A phenylalanine on one helix of SirA, the sporulation inhibitor of replication protein from Bacillaceae, marks this binding site, surrounded by side chains from a 78-residue minibinder. All structures and outcomes here are computed, and none has been checked by experiment.

Target sequence: MRTYQLYLIEDEFASHYFGRERMFYQLFQEYSRSKGELKSILSRQIEFITRPIPALRLHQYLTQQLSRKKGASADQGAYVIQNGKNSSARLEIYDRCLVIESHGNYDAETVFFEILRKNESSYLAVDMTNRRFGWLKPIKERKFI

Starting binder: NKEKDKELEKRLSKKIEKILDRAEKAKKAKLSKKEKRKVKARAILSLKRVVAEARHLPGMKKRLVRGKRRLNKILGLE

Folding the sequences together gives this model.
Amino acid sequence: MRTYQLYLIEDEFASHYFGRERMFYQLFQEYSRSKGELKSILSRQIEFITRPIPALRLHQYLTQQLSRKKGASADQGAYVIQNGKNSSARLEIYDRCLVIESHGNYDAETVFFEILRKNESSYLAVDMTNRRFGWLKPIKERKFI
Amino acid sequence: NKEKDKELEKRLSKKIEKILDRAEKAKKAKLSKKEKRKVKARAILSLKRVVAEARHLPGMKKRLVRGKRRLNKILGLE
């Protein structure tokens, strides 16, 4: 089982810290492991670095994008992709992040990643279990102004 | 080794104080909103680097929490 957290990094910080994404990952990692006062302190720092998830717009977008996908369904505010017996993924929307849980091969969560990278350019995906992170939109496809 | 750990704690504590001092000076400087936002992000991320260096030093735990609290107060992120 794989679990991803997706954060919308403020565009100016995503651009300025391009190539130094580990710093964002480390902040999110510390937050996930923290409790009490420390978690409150870190949440305010994350609120400064990130944008809130535009939940209503994202729900409309996901419903539209998944309406023609075989194996896609909605489940009480979450979205599910079942790719036969080979893979599955579940996406949940929270105030500051998205959570994707997946099983099997990578095809199911890849559908979510492809849909989401077209929605916003600054999603940073974080895999806390395997200590991996990266932008959903590849750097080669990003415009530099 | 305990002597190397104590020396590292001393250096990291100095780094924390430097980060806080820079943030305080930037608060008093005539900077645009955009420039102030960049300074705030740099301060947050710089302190995160100190946390990573200190992860095996139990003697730094309370100082790091206190440093983060002080930084948020300086930056207006309370």

That phenylalanine is target F48. The binder's second helix lies against it and against target F13, Y17 and E30, while its third helix meets target E37, L38, I41 and Q45. Each mutant is made from and compared with the baseline, the best design so far.

## Mutant 1: R42D

Q: Where does R42D land relative to the starting baseline?

A: Above it in predicted binding. In the binder's second helix, R42 hydrogen-bonds to target Y17 through its backbone alone. Aspartate keeps that bond and adds one from its side chain, while binder A41 settles against Y17. A carboxylate suits a tyrosine hydroxyl, which probably explains the gain. R42D is carried forward.

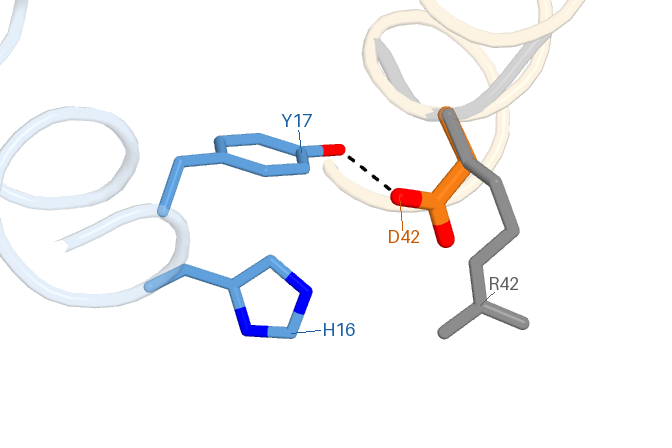
R42D beside target H16 and Y17, with the old side chain gray, the new one orange and target residues blue. Only one of the repeated predictions is pictured each time, with dashes for its possible hydrogen bonds; a bond that most other predictions lack is treated as absent in the text.

## Mutant 2: L77K

Q: Is the effect of L77K on affinity positive, negative or null?

A: Strongly negative, as modelled. L77, in the binder's terminal loop, rests against target F48, but the lysine mutant cannot be placed reliably. A positive charge near target R44 may be unwelcome, though there are no dependable contacts to confirm it. Leucine stays.

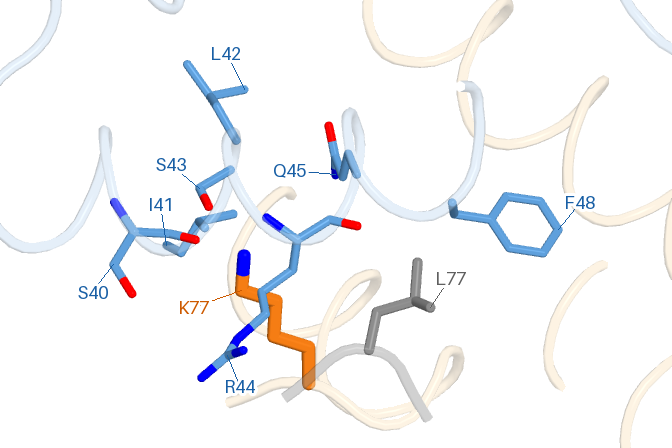
L77K overlaid on the baseline pose, near target R44, Q45 and F48.

## Mutant 3: S46A+E78K

Q: What happens to binding with S46A+E78K?

A: Predicted binding falls sharply. Binder S46, in the second helix, only grazes target M23, and the binder's last residue, E78, only grazes target R44. The mutant's placement is uncertain, and this pair alone cannot show which replacement is responsible. Neither is kept.

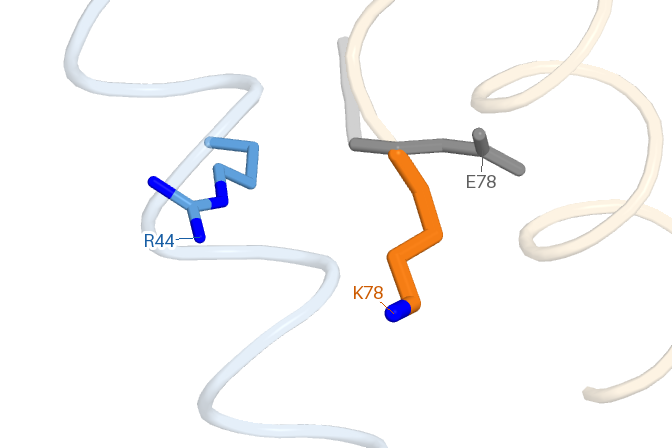
E78K overlaid on the baseline pose, beside target R44.

## Mutant 4: E78K

Q: If the binder differs from the baseline only by E78K, how does its affinity compare?

A: It is predicted to be lower. Where glutamate hardly reached target R44, lysine makes a backbone hydrogen bond to it, but also brings like charges together, which plausibly costs more. The loss is smaller than with S46A+E78K, suggesting that S46A contributed there. E78 stays.

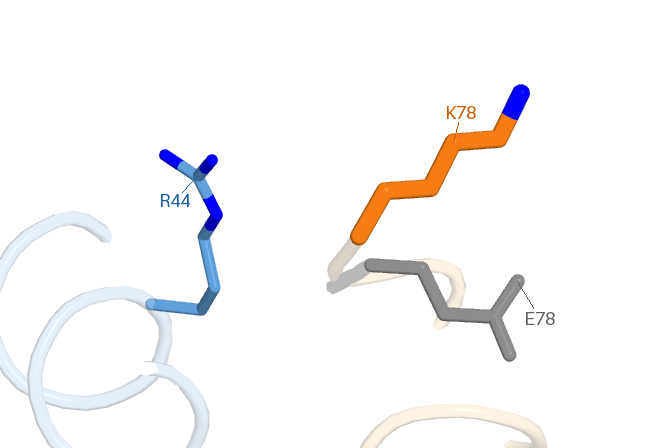
E78K beside target R44.

## Mutant 5: D42A

Q: What is the binding verdict on D42A?

A: Unfavorable, with weaker binding expected. Alanine retains the backbone bond to target Y17, but the side-chain bond disappears, as does binder A41's contact with that ring. This undoes what R42D added and supports the value of a hydrogen-bond acceptor here. D42 stays.

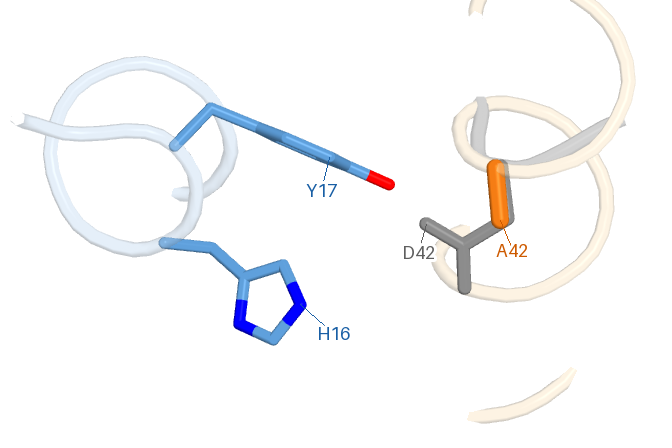
D42A beside target H16 and Y17.

## Mutant 6: L71M

Q: In what direction, if any, does L71M move binding?

A: Far downward, by prediction. L71, in the binder's third helix, only brushes target Q45, and methionine finds no lasting contact. The binder shifts, separating its L45 from target F24 and its R69 from target I41. Leucine may therefore help position the binder's helices. It is retained.

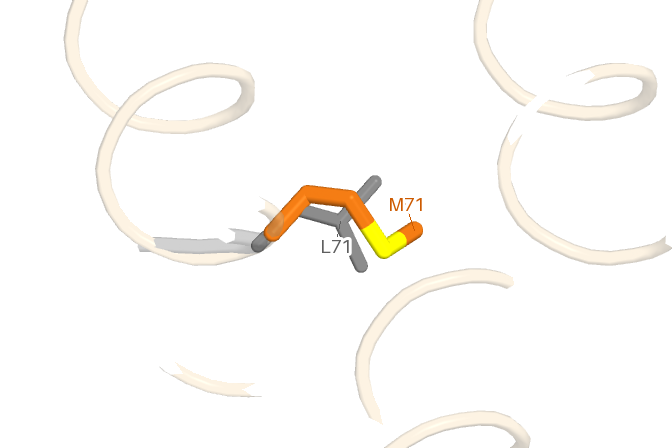
L71M, with the baseline binder overlaid on the mutant's pose.

## Mutant 7: K38I+K68G

Q: Where does K38I+K68G land relative to the baseline?

A: Above it in modelled binding. In the second helix, a lysine that skimmed target F13, H16 and Y17 becomes an isoleucine nestled against F13 and H16. In the third, glycine gives up K68's salt bridge to target E30. Binder K48 also loses its bridge to E30, while binder I44 and L45 reach target L27. Better nonpolar packing may outweigh the lost charge pairs, but neither replacement is tested alone. Both join the baseline.

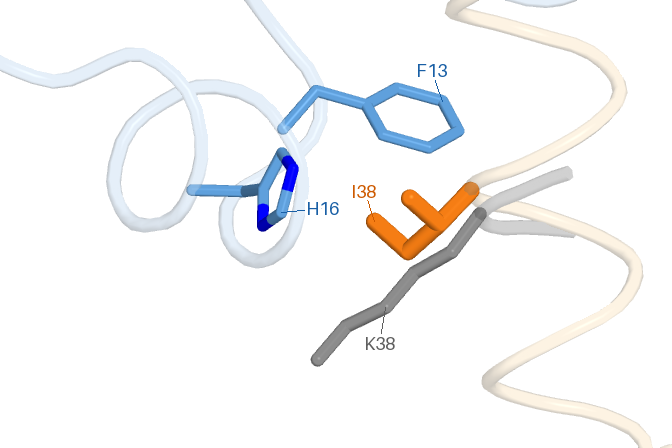
K38I beside target F13 and H16.

## Mutant 8: K40L+L71K

Q: Is the effect of K40L+L71K positive, negative or null?

A: Strongly negative for computed affinity. Leucine at second-helix position 40 lies against target F48 as lysine did, and binder K71 now leans on target Q45. These contacts do not explain the drop. Losing L71 is a suspect, given L71M, but K40L cannot be cleared. Both are discarded.

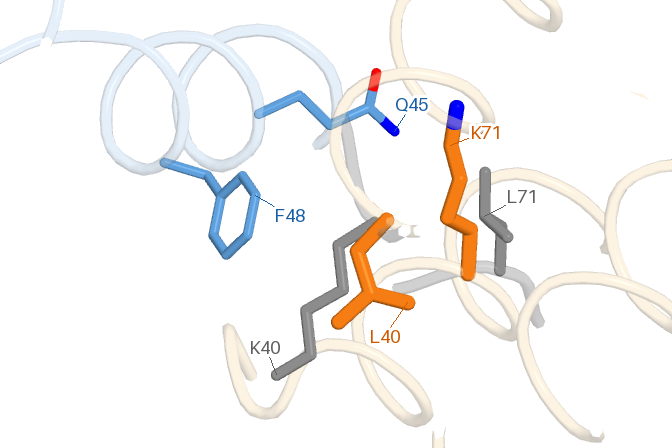
K40L+L71K with target Q45 and F48.

## Mutant 9: L77Y

Q: What happens to binding when L77Y is introduced?

A: Predicted binding stays about the same. Leucine lies against target Q45 and F48, whereas tyrosine rests on target R44 and hydrogen-bonds to the backbone of R44 and F48. The new contacts seem to offset the old. L77 remains.

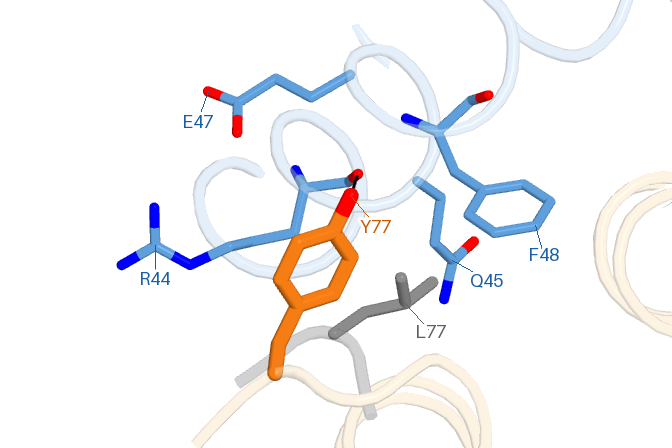
L77Y among target R44, Q45, E47 and F48.

## Mutant 10: I38V

Q: With I38V as the only difference from the baseline, how does affinity compare?

A: It is expected to be comparable. Valine, one carbon shorter, keeps the contact with target H16 but lets go of F13. A smaller branched nonpolar side chain apparently suffices. The baseline keeps I38.

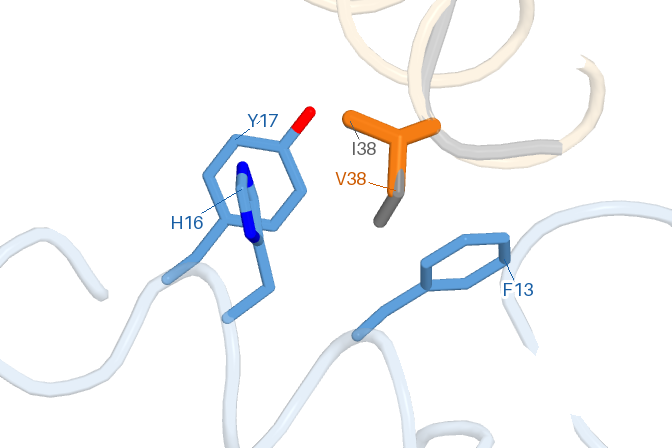
I38V near target F13, H16 and Y17.

## Mutant 11: D42E+R55K

Q: What is the verdict on D42E+R55K?

A: Indifferent, with no real change in predicted binding. Glutamate preserves aspartate's hydrogen bonds to target Y17, consistent with either carboxylate serving. Farther along the second helix, lysine loses R55's salt bridge to target E30 but also leaves the like-charged target R33, and binder K48 regains its bridge to E30. These changes may cancel. Neither replacement is adopted.

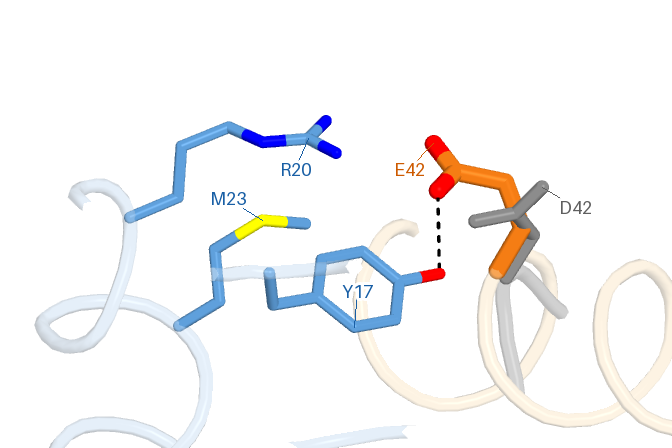
D42E near target Y17, R20 and M23.

## Mutant 12: L77A

Q: Which way, if at all, does L77A move binding?

A: Neither way appreciably, as computed. Alanine has no stable hold on target Q45 or F48, but binder I44 reaches target I49, and binder V65 and R69 reach target I41, perhaps compensating. Leucine's bulk looks dispensable, so the L77K loss may reflect charge, although it arose on an earlier baseline. L77 stays.

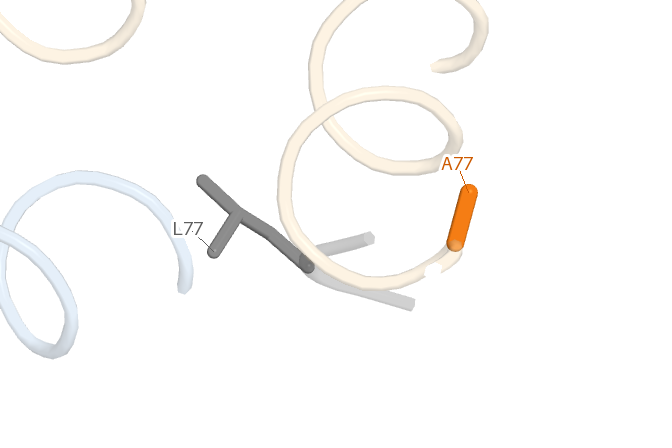
L77A, with the baseline binder superimposed on the mutant's pose.

## Mutant 13: D42I+E78Y

Q: Where does D42I+E78Y land relative to the baseline?

A: Far below it in predicted affinity. Isoleucine loses the hydrogen bonds to target Y17, and binder A41 leaves that ring too. Tyrosine at 78, like glutamate, scarcely meets target R44. The lost Y17 contacts are a likely cause, but removing either acid has already been costly, so both replacements may contribute. Neither is kept.

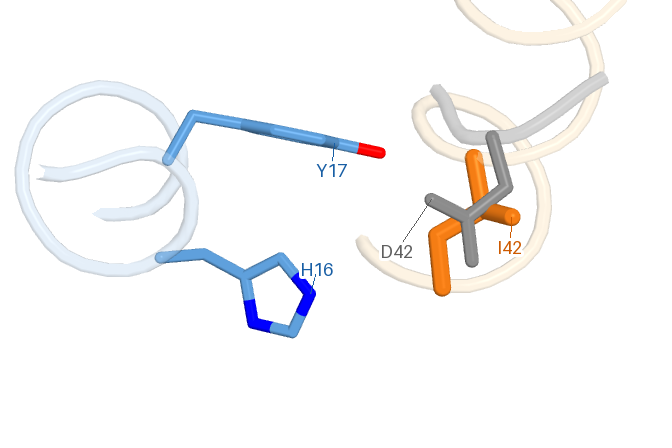
D42I beside target H16 and Y17.

## Mutant 14: R37L

Q: Is the effect of R37L on affinity positive, negative or null?

A: Essentially null in the prediction. In the second helix, R37 forms a salt bridge with target E12 and lies across target F13 and F48. Leucine loses the bridge but still touches both rings, suggesting that nonpolar contact is enough here. R37 remains.

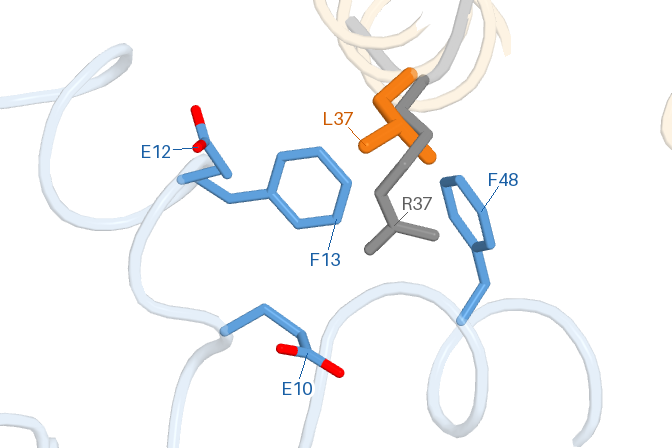
R37L among target E10, E12, F13 and F48.

## Mutant 15: R49E

Q: What happens to binding with R49E?

A: Predicted binding increases. This second-helix position is peripheral: arginine grazes target Q26, and glutamate grazes M23 and Q26. Its binder neighbor K48 trades target Q26 for a salt bridge to E30 and a hydrogen bond to Q45. R49 sits near target R20 in the starting design, so the charge reversal may also ease repulsion. R49E is carried forward.

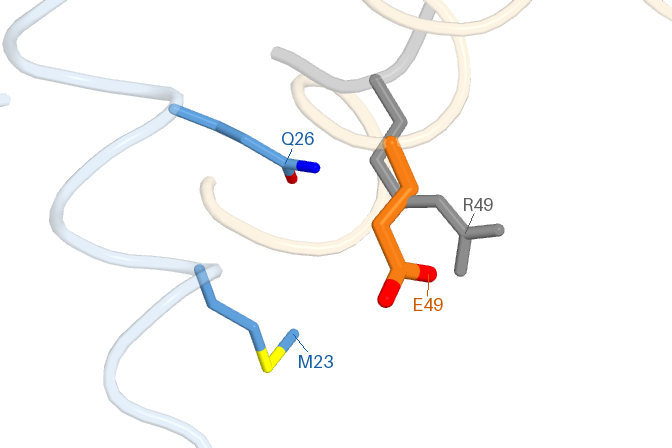
R49E beside target M23 and Q26.

## Mutant 16: R37K

Q: How does affinity compare when only R37K distinguishes the binder from the baseline?

A: Modelled affinity is roughly unchanged. Arginine now pairs with target E10 as well as E12. Lysine keeps the E12 bridge and the contacts with target F13 and F48, so the E10 bridge appears optional. R37 stays.

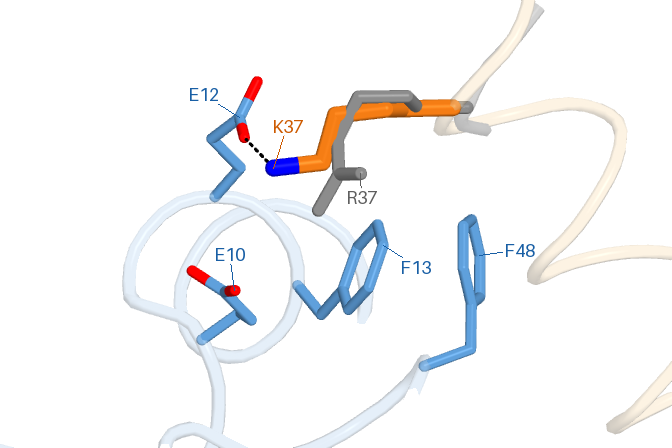
R37K among target E10, E12, F13 and F48.

## Mutant 17: R37V+E78R

Q: What is the binding verdict on R37V+E78R?

A: Unfavorable, with weaker binding predicted. Valine still touches target F13 but loses F48 and the bridges to E10 and E12. Arginine at 78, like glutamate, only brushes target R44, now with a like charge. Either shorter reach or repulsion could be responsible. Neither replacement is kept.

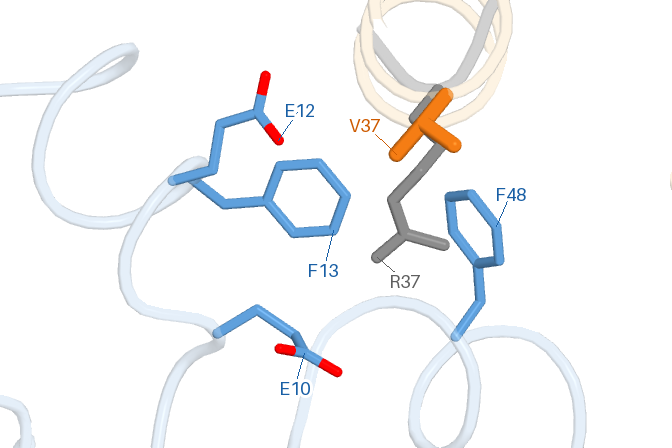
R37V among target E10, E12, F13 and F48.

## The resulting design

The best design carries K38I+R42D+R49E+K68G. Its predicted binding is far better than the starting design's, and its interface is modelled with confidence.

Final binder: NKEKDKELEKRLSKKIEKILDRAEKAKKAKLSKKEKRIVKADAILSLKEVVAEARHLPGMKKRLVRGGRRLNKILGLE

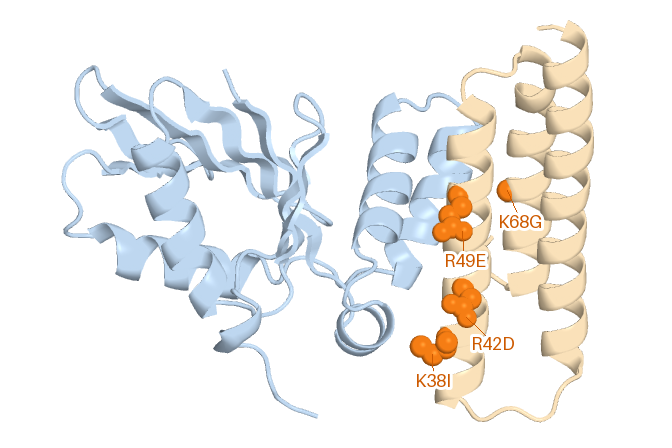
The final complex, with the target pale blue, the binder pale orange and side chains that differ from the start as orange spheres.

## What SirA wants from a binder

The predictions favor a largely nonpolar helix face against the target's aromatic residues. Binder A41, I44 and L45 cover target F13, Y17, F24 and F48, though none is varied here. Binder position 38 accepts isoleucine or valine beside target H16, and position 37 accepts arginine, lysine or leucine, all reaching target F13 and F48.

The clearest polar preference is a carboxylate at binder 42 for target Y17. Glutamate is also favored over arginine at binder 49 and over lysine at 78. In the final model, binder K48 and R69 pair with target E30 and E37, and binder N72 hydrogen-bonds to target Q45.

Binder position 77 tolerates leucine, tyrosine or alanine. The predictions argue against placing positive charge at binder 77 or 78 near target R44, removing the acid at 42, or replacing binder L71, despite its slight contact with the target. On less direct evidence, they also favor keeping binder S46.